# Antibody variants against the calponin-homology domain of smoothelin-like protein 2

Target, the calponin-homology domain of human smoothelin-like protein 2: SSIKQILLEWCRSKTLGYQHVDLQNFSSSWSDGMAFCALVHSFFPDAFDYNSLSPTQRQKNFELAFTMAENLANCERLIEVEDMMVMGRKPDPMCVFTYVQSLYNHLR

Starting antibody Fv: VH: QVQLQESGPGLVKPSQTLSLTCSFSGFSLSTSDQANGWIRQPSGKGLEWLAHIYSSNIKAYNPSLKSRLTISKDTSKNQVSLKITSVTAADTAVYFCAHLDDEGELKEYWGQGTLVTVSS VL: DIQMTQSTSSLSASVGDRVTITCRASQSIGFALNWYQQKPGKAVKLLIYYTDNLQSGVPSRFSGSGSGTDYTLTISSLQQEDFATYFCQQILGFSYTFGQGTKLEIK

Backbone model:
Amino acid sequence: SSIKQILLEWCRSKTLGYQHVDLQNFSSSWSDGMAFCALVHSFFPDAFDYNSLSPTQRQKNFELAFTMAENLANCERLIEVEDMMVMGRKPDPMCVFTYVQSLYNHLR
Amino acid sequence: QVQLQESGPGLVKPSQTLSLTCSFSGFSLSTSDQANGWIRQPSGKGLEWLAHIYSSNIKAYNPSLKSRLTISKDTSKNQVSLKITSVTAADTAVYFCAHLDDEGELKEYWGQGTLVTVSS
Amino acid sequence: DIQMTQSTSSLSASVGDRVTITCRASQSIGFALNWYQQKPGKAVKLLIYYTDNLQSGVPSRFSGSGSGTDYTLTISSLQQEDFATYFCQQILGFSYTFGQGTKLEIK
């Protein structure tokens, strides 16, 4: 619980000012892919145009974030885009936490 | 009271498929925020993680063994199973199941283990 | 593939001693490290999760520390019941590897 809060606060800190991001958990807050995109963009602001993204384009958002994290930060895909799409609005929080922890390790 | 009980064949012949079952009590596999899996330990050696299955049905496997492993769950029986194909003597080990519960703080429970011997 | 190394396979100590057990990761794993205790005939117990969080019911003489690639488990005053084998485990991503174990024996 305290580790989850520490990591969540780090994510909030890095995504401050990013539209469509409201991080409250490791499940629904990540379901449209915008938080993943924002987090990666915060470290690579020239890699893509965040302001052109839409929270309704879930599949596109996941593909962009996972690809950029892999290509720019050497953070392997732990969750497939298809998995996120199938899980819908309540992604598995243990799986999301695991991936966000890996992002933390590779981005900071 | 969370309890885990491994069940296995005891003895398996080389090239056969090893099937293991973990029966759970004190919680339901249908609840969220859990992962259940298998670890093995050859005699006098260290621990080797094999697989986990998550409440979402996402599965994770030890990469060195992935082509031989299948993990599954049966929520109606409150059981998780593991199959290992094409066994050899190197698969002789004590097999443990484990339950990870992440409601609030992380808790992890292990069974007592079941010995499986691969021998002609 | 992240390898975990416990360089000491066996360690002798006396009741009352301060004992440290070390674990090193082949690459940075951040806070993603657990410690386990194994005794013959008993279920394996999680002692420490995410580097320094003490599992409920584990005596306060146990503690964990570390970051990056280097981690320690400390027992501040060894008790008779603490003689066991101790394993570290990295839990970064979906590839959960254990160290080889450190057996803590009576001197």

Numbering runs sequentially along each chain. Binder residues are marked VH or VL, and unmarked residues belong to the target. All structures and binding outcomes here were computed, and none was measured.

The site was largely helical. In the starting design, VH gathered around M94 and C95, reaching K4 and the loop residue D92. VL covered I3, the loop residue L78 and the helical surface from C95 to N105. Each step was made on the best design so far and compared with it.

## Step 1: VH Y54I/E105H with VL F31L

Modelled with the target, this variant was seemingly a far weaker binder, and it was dropped. VH Y54 had rested on M94 and C95, and VL F31 on I3, Q101 and Y104, while VH E105 had no stable contact. No reliable complex emerged. Losing two aromatic rings was a plausible cause, though the changes were not separated.

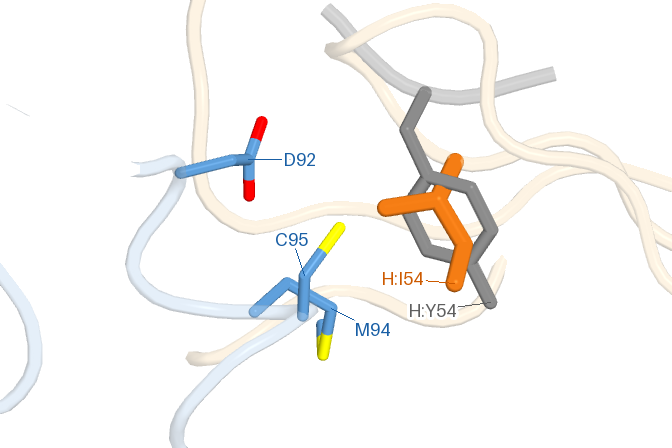
VH Y54I near D92, M94 and C95, with the old side chain gray, the new one orange and target residues blue. Here and below, any dashes link polar atoms that lie close in one sampled model; the description keeps to bonds found in a majority of the models.

## Step 2: VH D33G

Predicted binding was essentially unchanged by VH D33G, so the starting design stayed. Aspartate and glycine both only grazed P93 and M94, suggesting that the side chain contributed little in this setting.

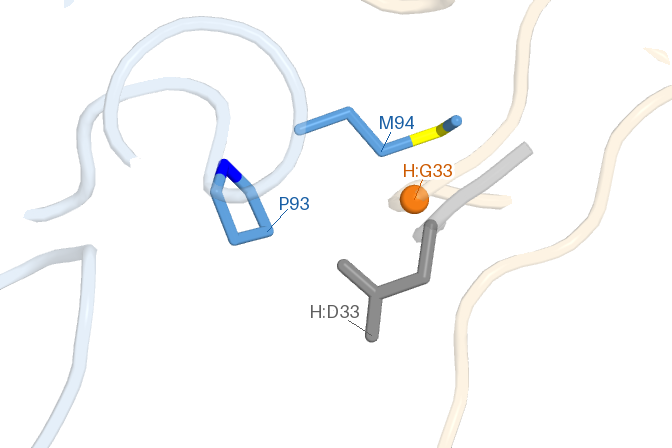
VH D33G beside P93 and M94.

## Step 3: VH D102Q

For predicted binding, VH D102Q was slightly beneficial, and it was carried forward. In CDR-H3, the aspartate had formed a salt bridge with K4 and touched M94. Glutamine lay against K4, M94 and F97 and made a backbone hydrogen bond to K4, while VH D33 took over the salt bridge. A longer, neutral side chain probably suited this partly hydrophobic patch.

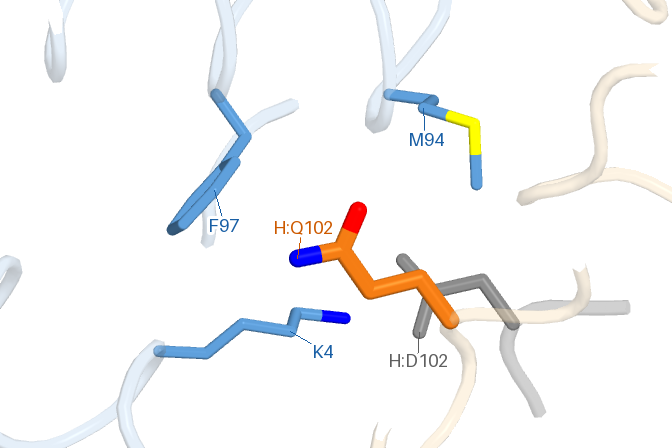
VH D102Q among K4, M94 and F97.

## Step 4: VH S32W/Q34I with VL F94H

In the modelled complex, this variant appeared to bind far more weakly and was set aside. VL F94 had contacted L78, C95 and T98; histidine kept only L78, adding a hydrogen bond to its backbone. VH W32 newly reached D92 and P93, and VH position 34 remained peripheral. Lost hydrophobic packing in CDR-L3 may have contributed.

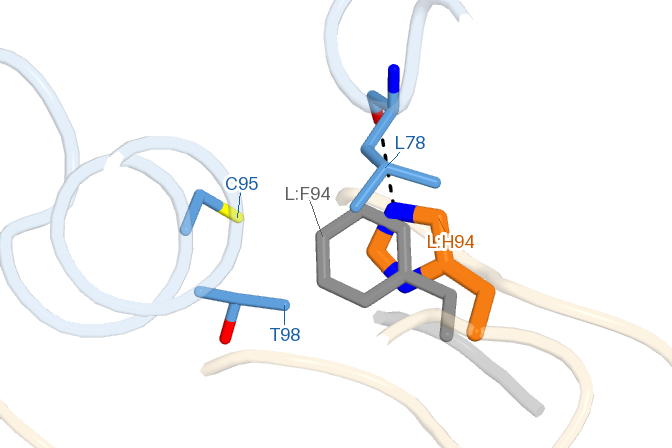
VL F94H with L78, C95 and T98.

## Step 5: VL F94N

Computed binding decreased with VL F94N, which was not kept. Like histidine, asparagine retained L78 but lost C95 and T98. This single change supported the inference that a large nonpolar ring was useful for spanning all three.

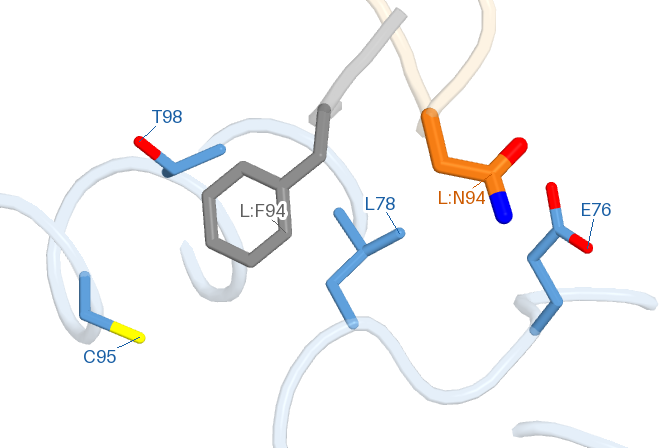
VL F94N near E76, L78, C95 and T98.

## Step 6: VH I58L/Q102L with VL T51V

These changes were predicted to be detrimental and were discarded. VH I58 had touched D83, M87 and C95, whereas leucine reached only C95. VH L102 added P93 but lost the backbone hydrogen bond to K4, and the VH D33 salt bridge disappeared. VL position 51 made no lasting contact either way, so the VH losses seemed the likelier cause.

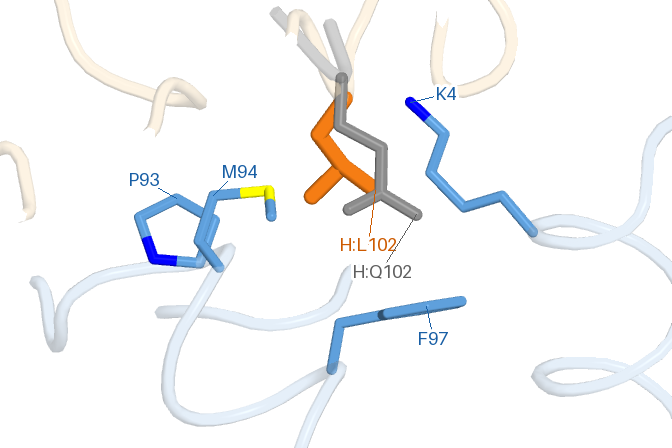
VH Q102L among K4, P93, M94 and F97.

## Step 7: VH Q102F with VL T51V/I91T

As modelled, this variant seemed no different as a binder, and it was not adopted. VH F102 kept glutamine's contacts and added P93. VL T91 preserved a backbone hydrogen bond to Q101, and VL V51 stayed out of steady contact. Loss of the VH D33 salt bridge may have offset the extra packing.

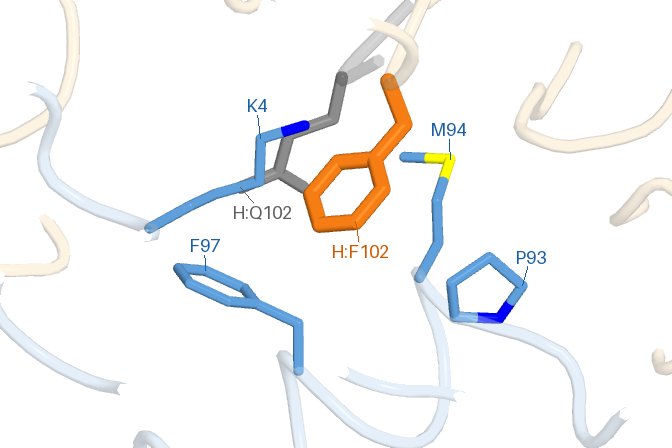
VH Q102F among K4, P93, M94 and F97.

## Step 8: VH Q102F/E103K

Predicted binding increased with VH Q102F/E103K, which became the best design so far. VH F102 extended glutamine's contacts with K4, M94 and F97 to I3. VH E103 had only brushed K4, but the lysine residue made a backbone hydrogen bond to it. CDR-H3 apparently sat more snugly, although the VH D33 salt bridge was lost.

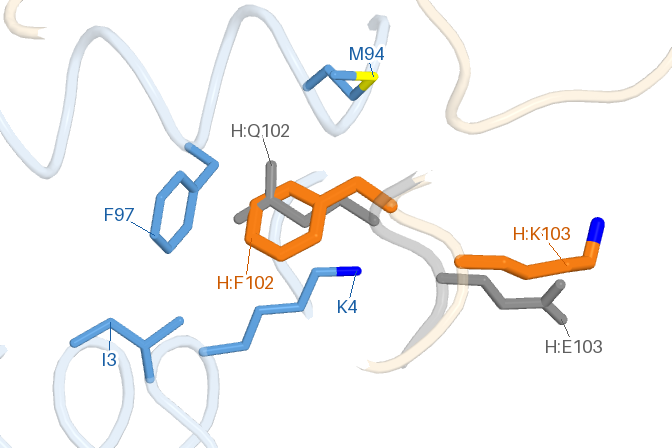
VH Q102F/E103K with I3, K4, M94 and F97.

## Step 9: VH K103E

For computed binding, the reversal VH K103E was detrimental, so lysine stayed. Its backbone hydrogen bond to K4 vanished, and VH F102 exchanged I3 for P93. This isolated a contribution from VH K103. Since the bond involved backbone, lysine may have helped by positioning the loop; simple charge pairing with K4 would have favored glutamate.

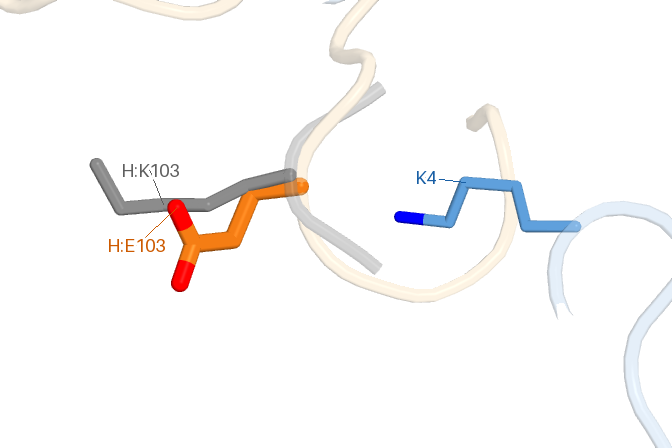
VH K103E beside K4.

## Step 10: VH S32P

The modelled VH S32P variant seemed a slightly weaker binder and was not retained. Neither residue made steady contact from this CDR-H1 position. The cost was probably indirect, as VH S55 lost its hydrogen bond to D92, VH I58 left D83, and VH F102 left I3.

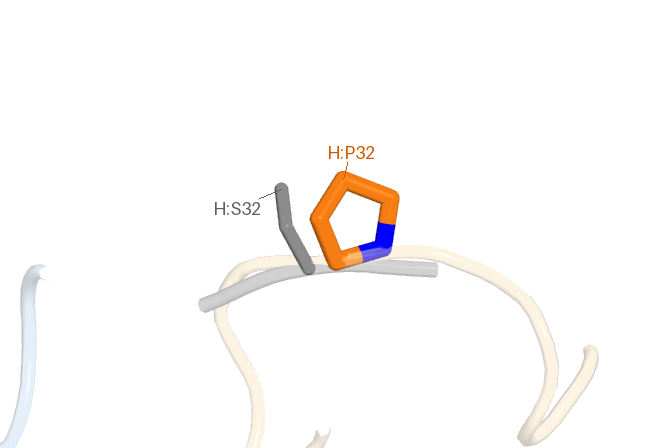
VH S32P, with no target residue close enough to be drawn.

## Step 11: VH E105H with VL S28L/Y50W

Predicted binding fell steeply with these changes, which were dropped. VH E105 had touched S2, VL S28 had hydrogen-bonded to N105, and VL Y50 had covered I3 and F97. The variant could not be placed confidently. Leucine lacks serine's hydroxyl and tryptophan needs more room than tyrosine, but VH E105H, shared with step 1, was also a suspect.

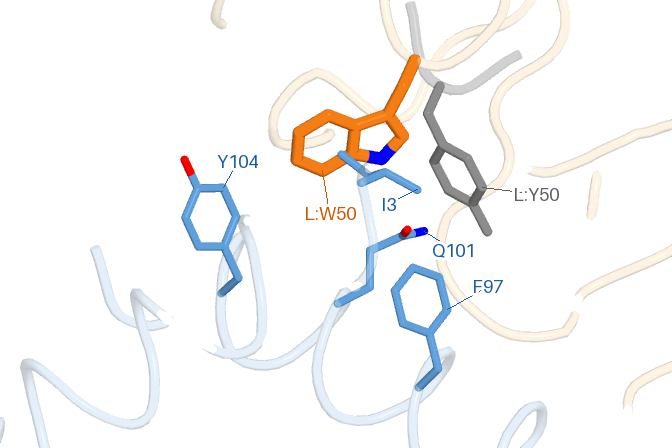
VL Y50W near I3, F97, Q101 and Y104.

## Step 12: VH A35L

VH A35L was detrimental to modelled binding, so alanine remained. Alanine had nestled against M94, whereas leucine found no stable contact, and VH K103 lost its bond to K4. The larger side chain probably did not fit and shifted the neighboring loops.

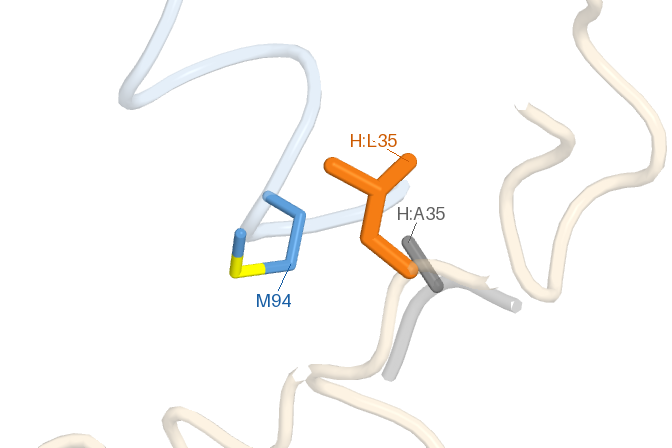
VH A35L beside M94.

## Step 13: VH F102Y/G104D with VL G93K

Modelled with the target, this variant appeared far weaker and was discarded. VH F102 had lain against I3, K4, M94 and F97, while VH G104 skimmed K4 and VL G93 skimmed L78 and T98. Burying a hydroxyl or replacing flexible glycines could have been costly, but no dependable structure was available to explain the result.

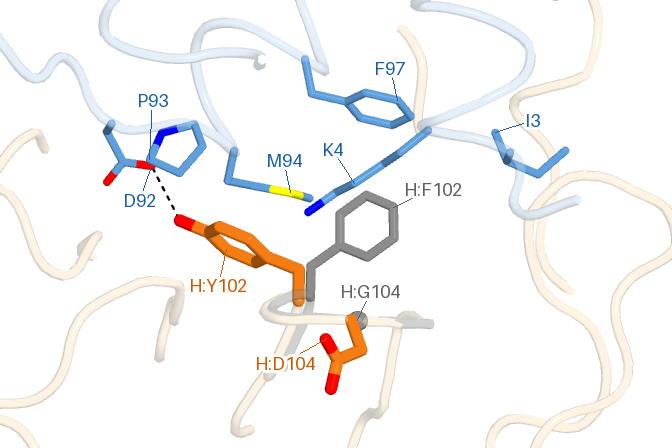
VH F102Y/G104D near I3, K4, M94 and F97.

## Step 14: VH S32P/S55W/G104D

Computed binding rose with VH S32P/S55W/G104D, making it the best design so far. In CDR-H2, VH W55 traded serine's hydrogen bond to D92 for packing against D92 and P93. VH P32 now met P93 too, and VH D33 regained its salt bridge with K4. VH D104, like glycine, hardly touched K4. Aromatic rings pack well against proline, so enclosing P93 plausibly helped, but the gain belonged to the combination.

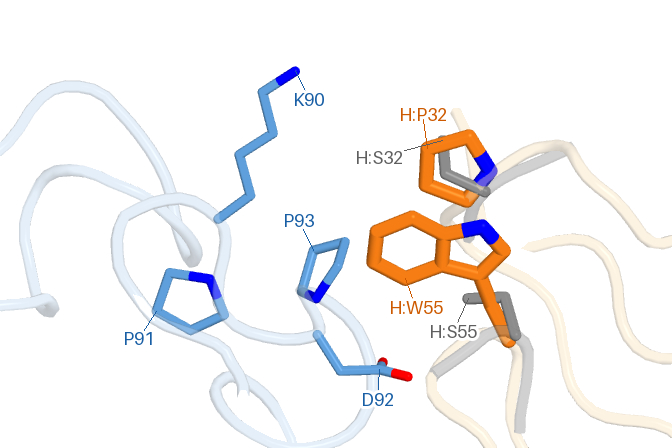
VH S32P/S55W beside K90, P91, D92 and P93.

## Step 15: VH P32D/I58L with VL G93N

For predicted binding, these changes were neutral, and they were not carried forward. VH D32 still met P93, and VH L58, unlike in step 6, kept D83, M87 and C95. VL N93 gained packing with L78 and a hydrogen bond to S102, but the added contacts brought no evident net benefit.

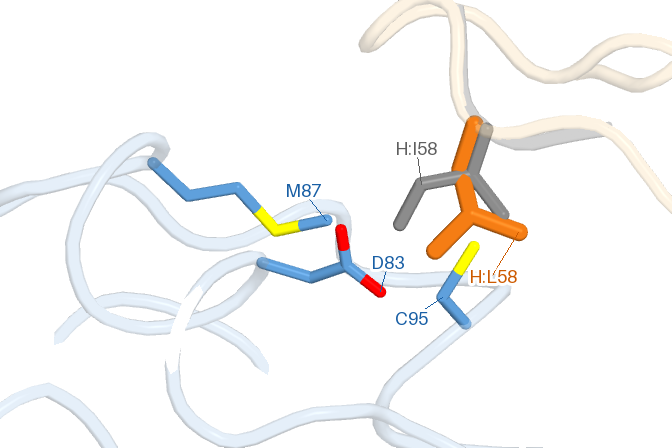
VH I58L with D83, M87 and C95.

## Step 16: VH A35S with VL G30D/G93H

This variant was seemingly a far weaker binder in the model and was set aside. VL D30 exchanged glycine's backbone hydrogen bond to N105 for contact with Y104 and a salt bridge with R108. VL H93 hydrogen-bonded to E76, and VH S35 still touched M94. Meanwhile, VH D33 lost K4 and P93, and VH W55 lost P93. The new VL contacts may have drawn VH out of position.

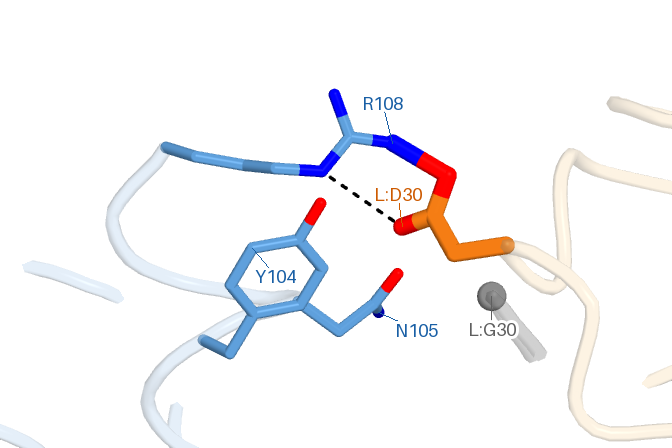
VL G30D near Y104, N105 and R108.

## Step 17: VH K103W with VL Y50T

Predicted binding dropped sharply with this pair, which was not kept. VH W103 lost the backbone hydrogen bond to K4, and VL T50 reached I3 but no longer F97. The VH D33 salt bridge and some packing around P93 also disappeared. Either change could have contributed.

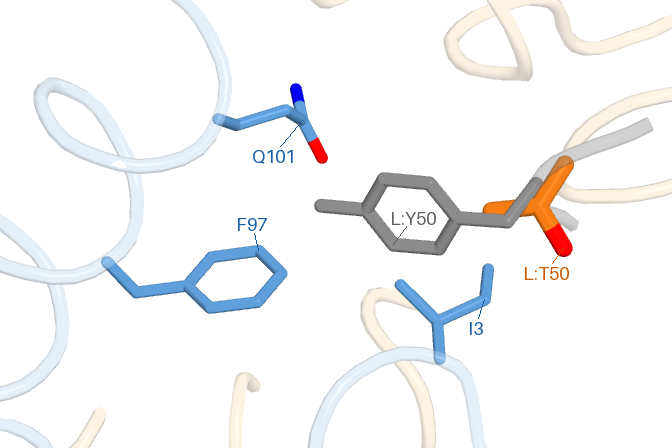
VL Y50T near I3, F97 and Q101.

## The final design

The best design overall came from step 14 and was predicted to bind far better than the start. It carried VH S32P/S55W/D102F/E103K/G104D, with VL unchanged.

Final sequences: VH: QVQLQESGPGLVKPSQTLSLTCSFSGFSLSTPDQANGWIRQPSGKGLEWLAHIYWSNIKAYNPSLKSRLTISKDTSKNQVSLKITSVTAADTAVYFCAHLDFKDELKEYWGQGTLVTVSS VL: DIQMTQSTSSLSASVGDRVTITCRASQSIGFALNWYQQKPGKAVKLLIYYTDNLQSGVPSRFSGSGSGTDYTLTISSLQQEDFATYFCQQILGFSYTFGQGTKLEIK

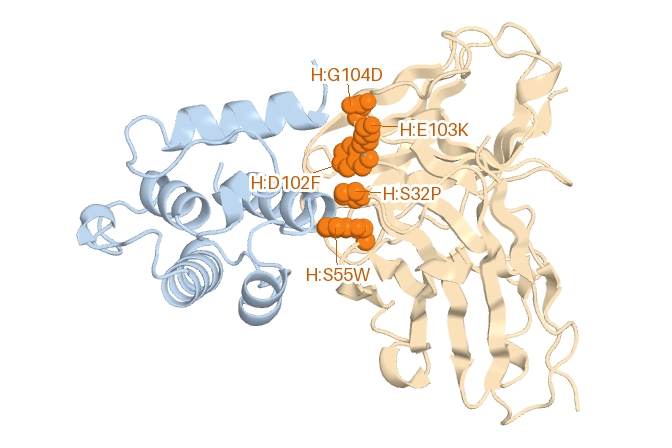
The whole final complex, with the target pale blue, the binder pale orange and side chains that differ from the start as orange spheres.

## What this target wants from a binder

The predictions favored aromatic cover for the hydrophobic surface around I3, M94, C95 and F97, supplied by VH Y54, VH F102, VL F31, VL Y50 and VL F94. Only VL F94 had the support of a single-change test. They also favored lysine at VH 103, a small side chain at VH 35 and, in combination with VH D104, VH P32 and VH W55 around P93. An aliphatic residue at VH 58 covered M87 and C95.

Polar contacts completed the modelled interface: VH D33 and the CDR-H3 backbone held K4, VH S56 held D92, and VL S28 and VL G30 held N105.

The predictions argued against a smaller polar residue at VL 94, leucine at VH 35 and glutamate at VH 103. Combinations replacing VH Y54, VH E105, VL G30, VL F31 or VL Y50 also fared poorly, though the individual causes remained uncertain.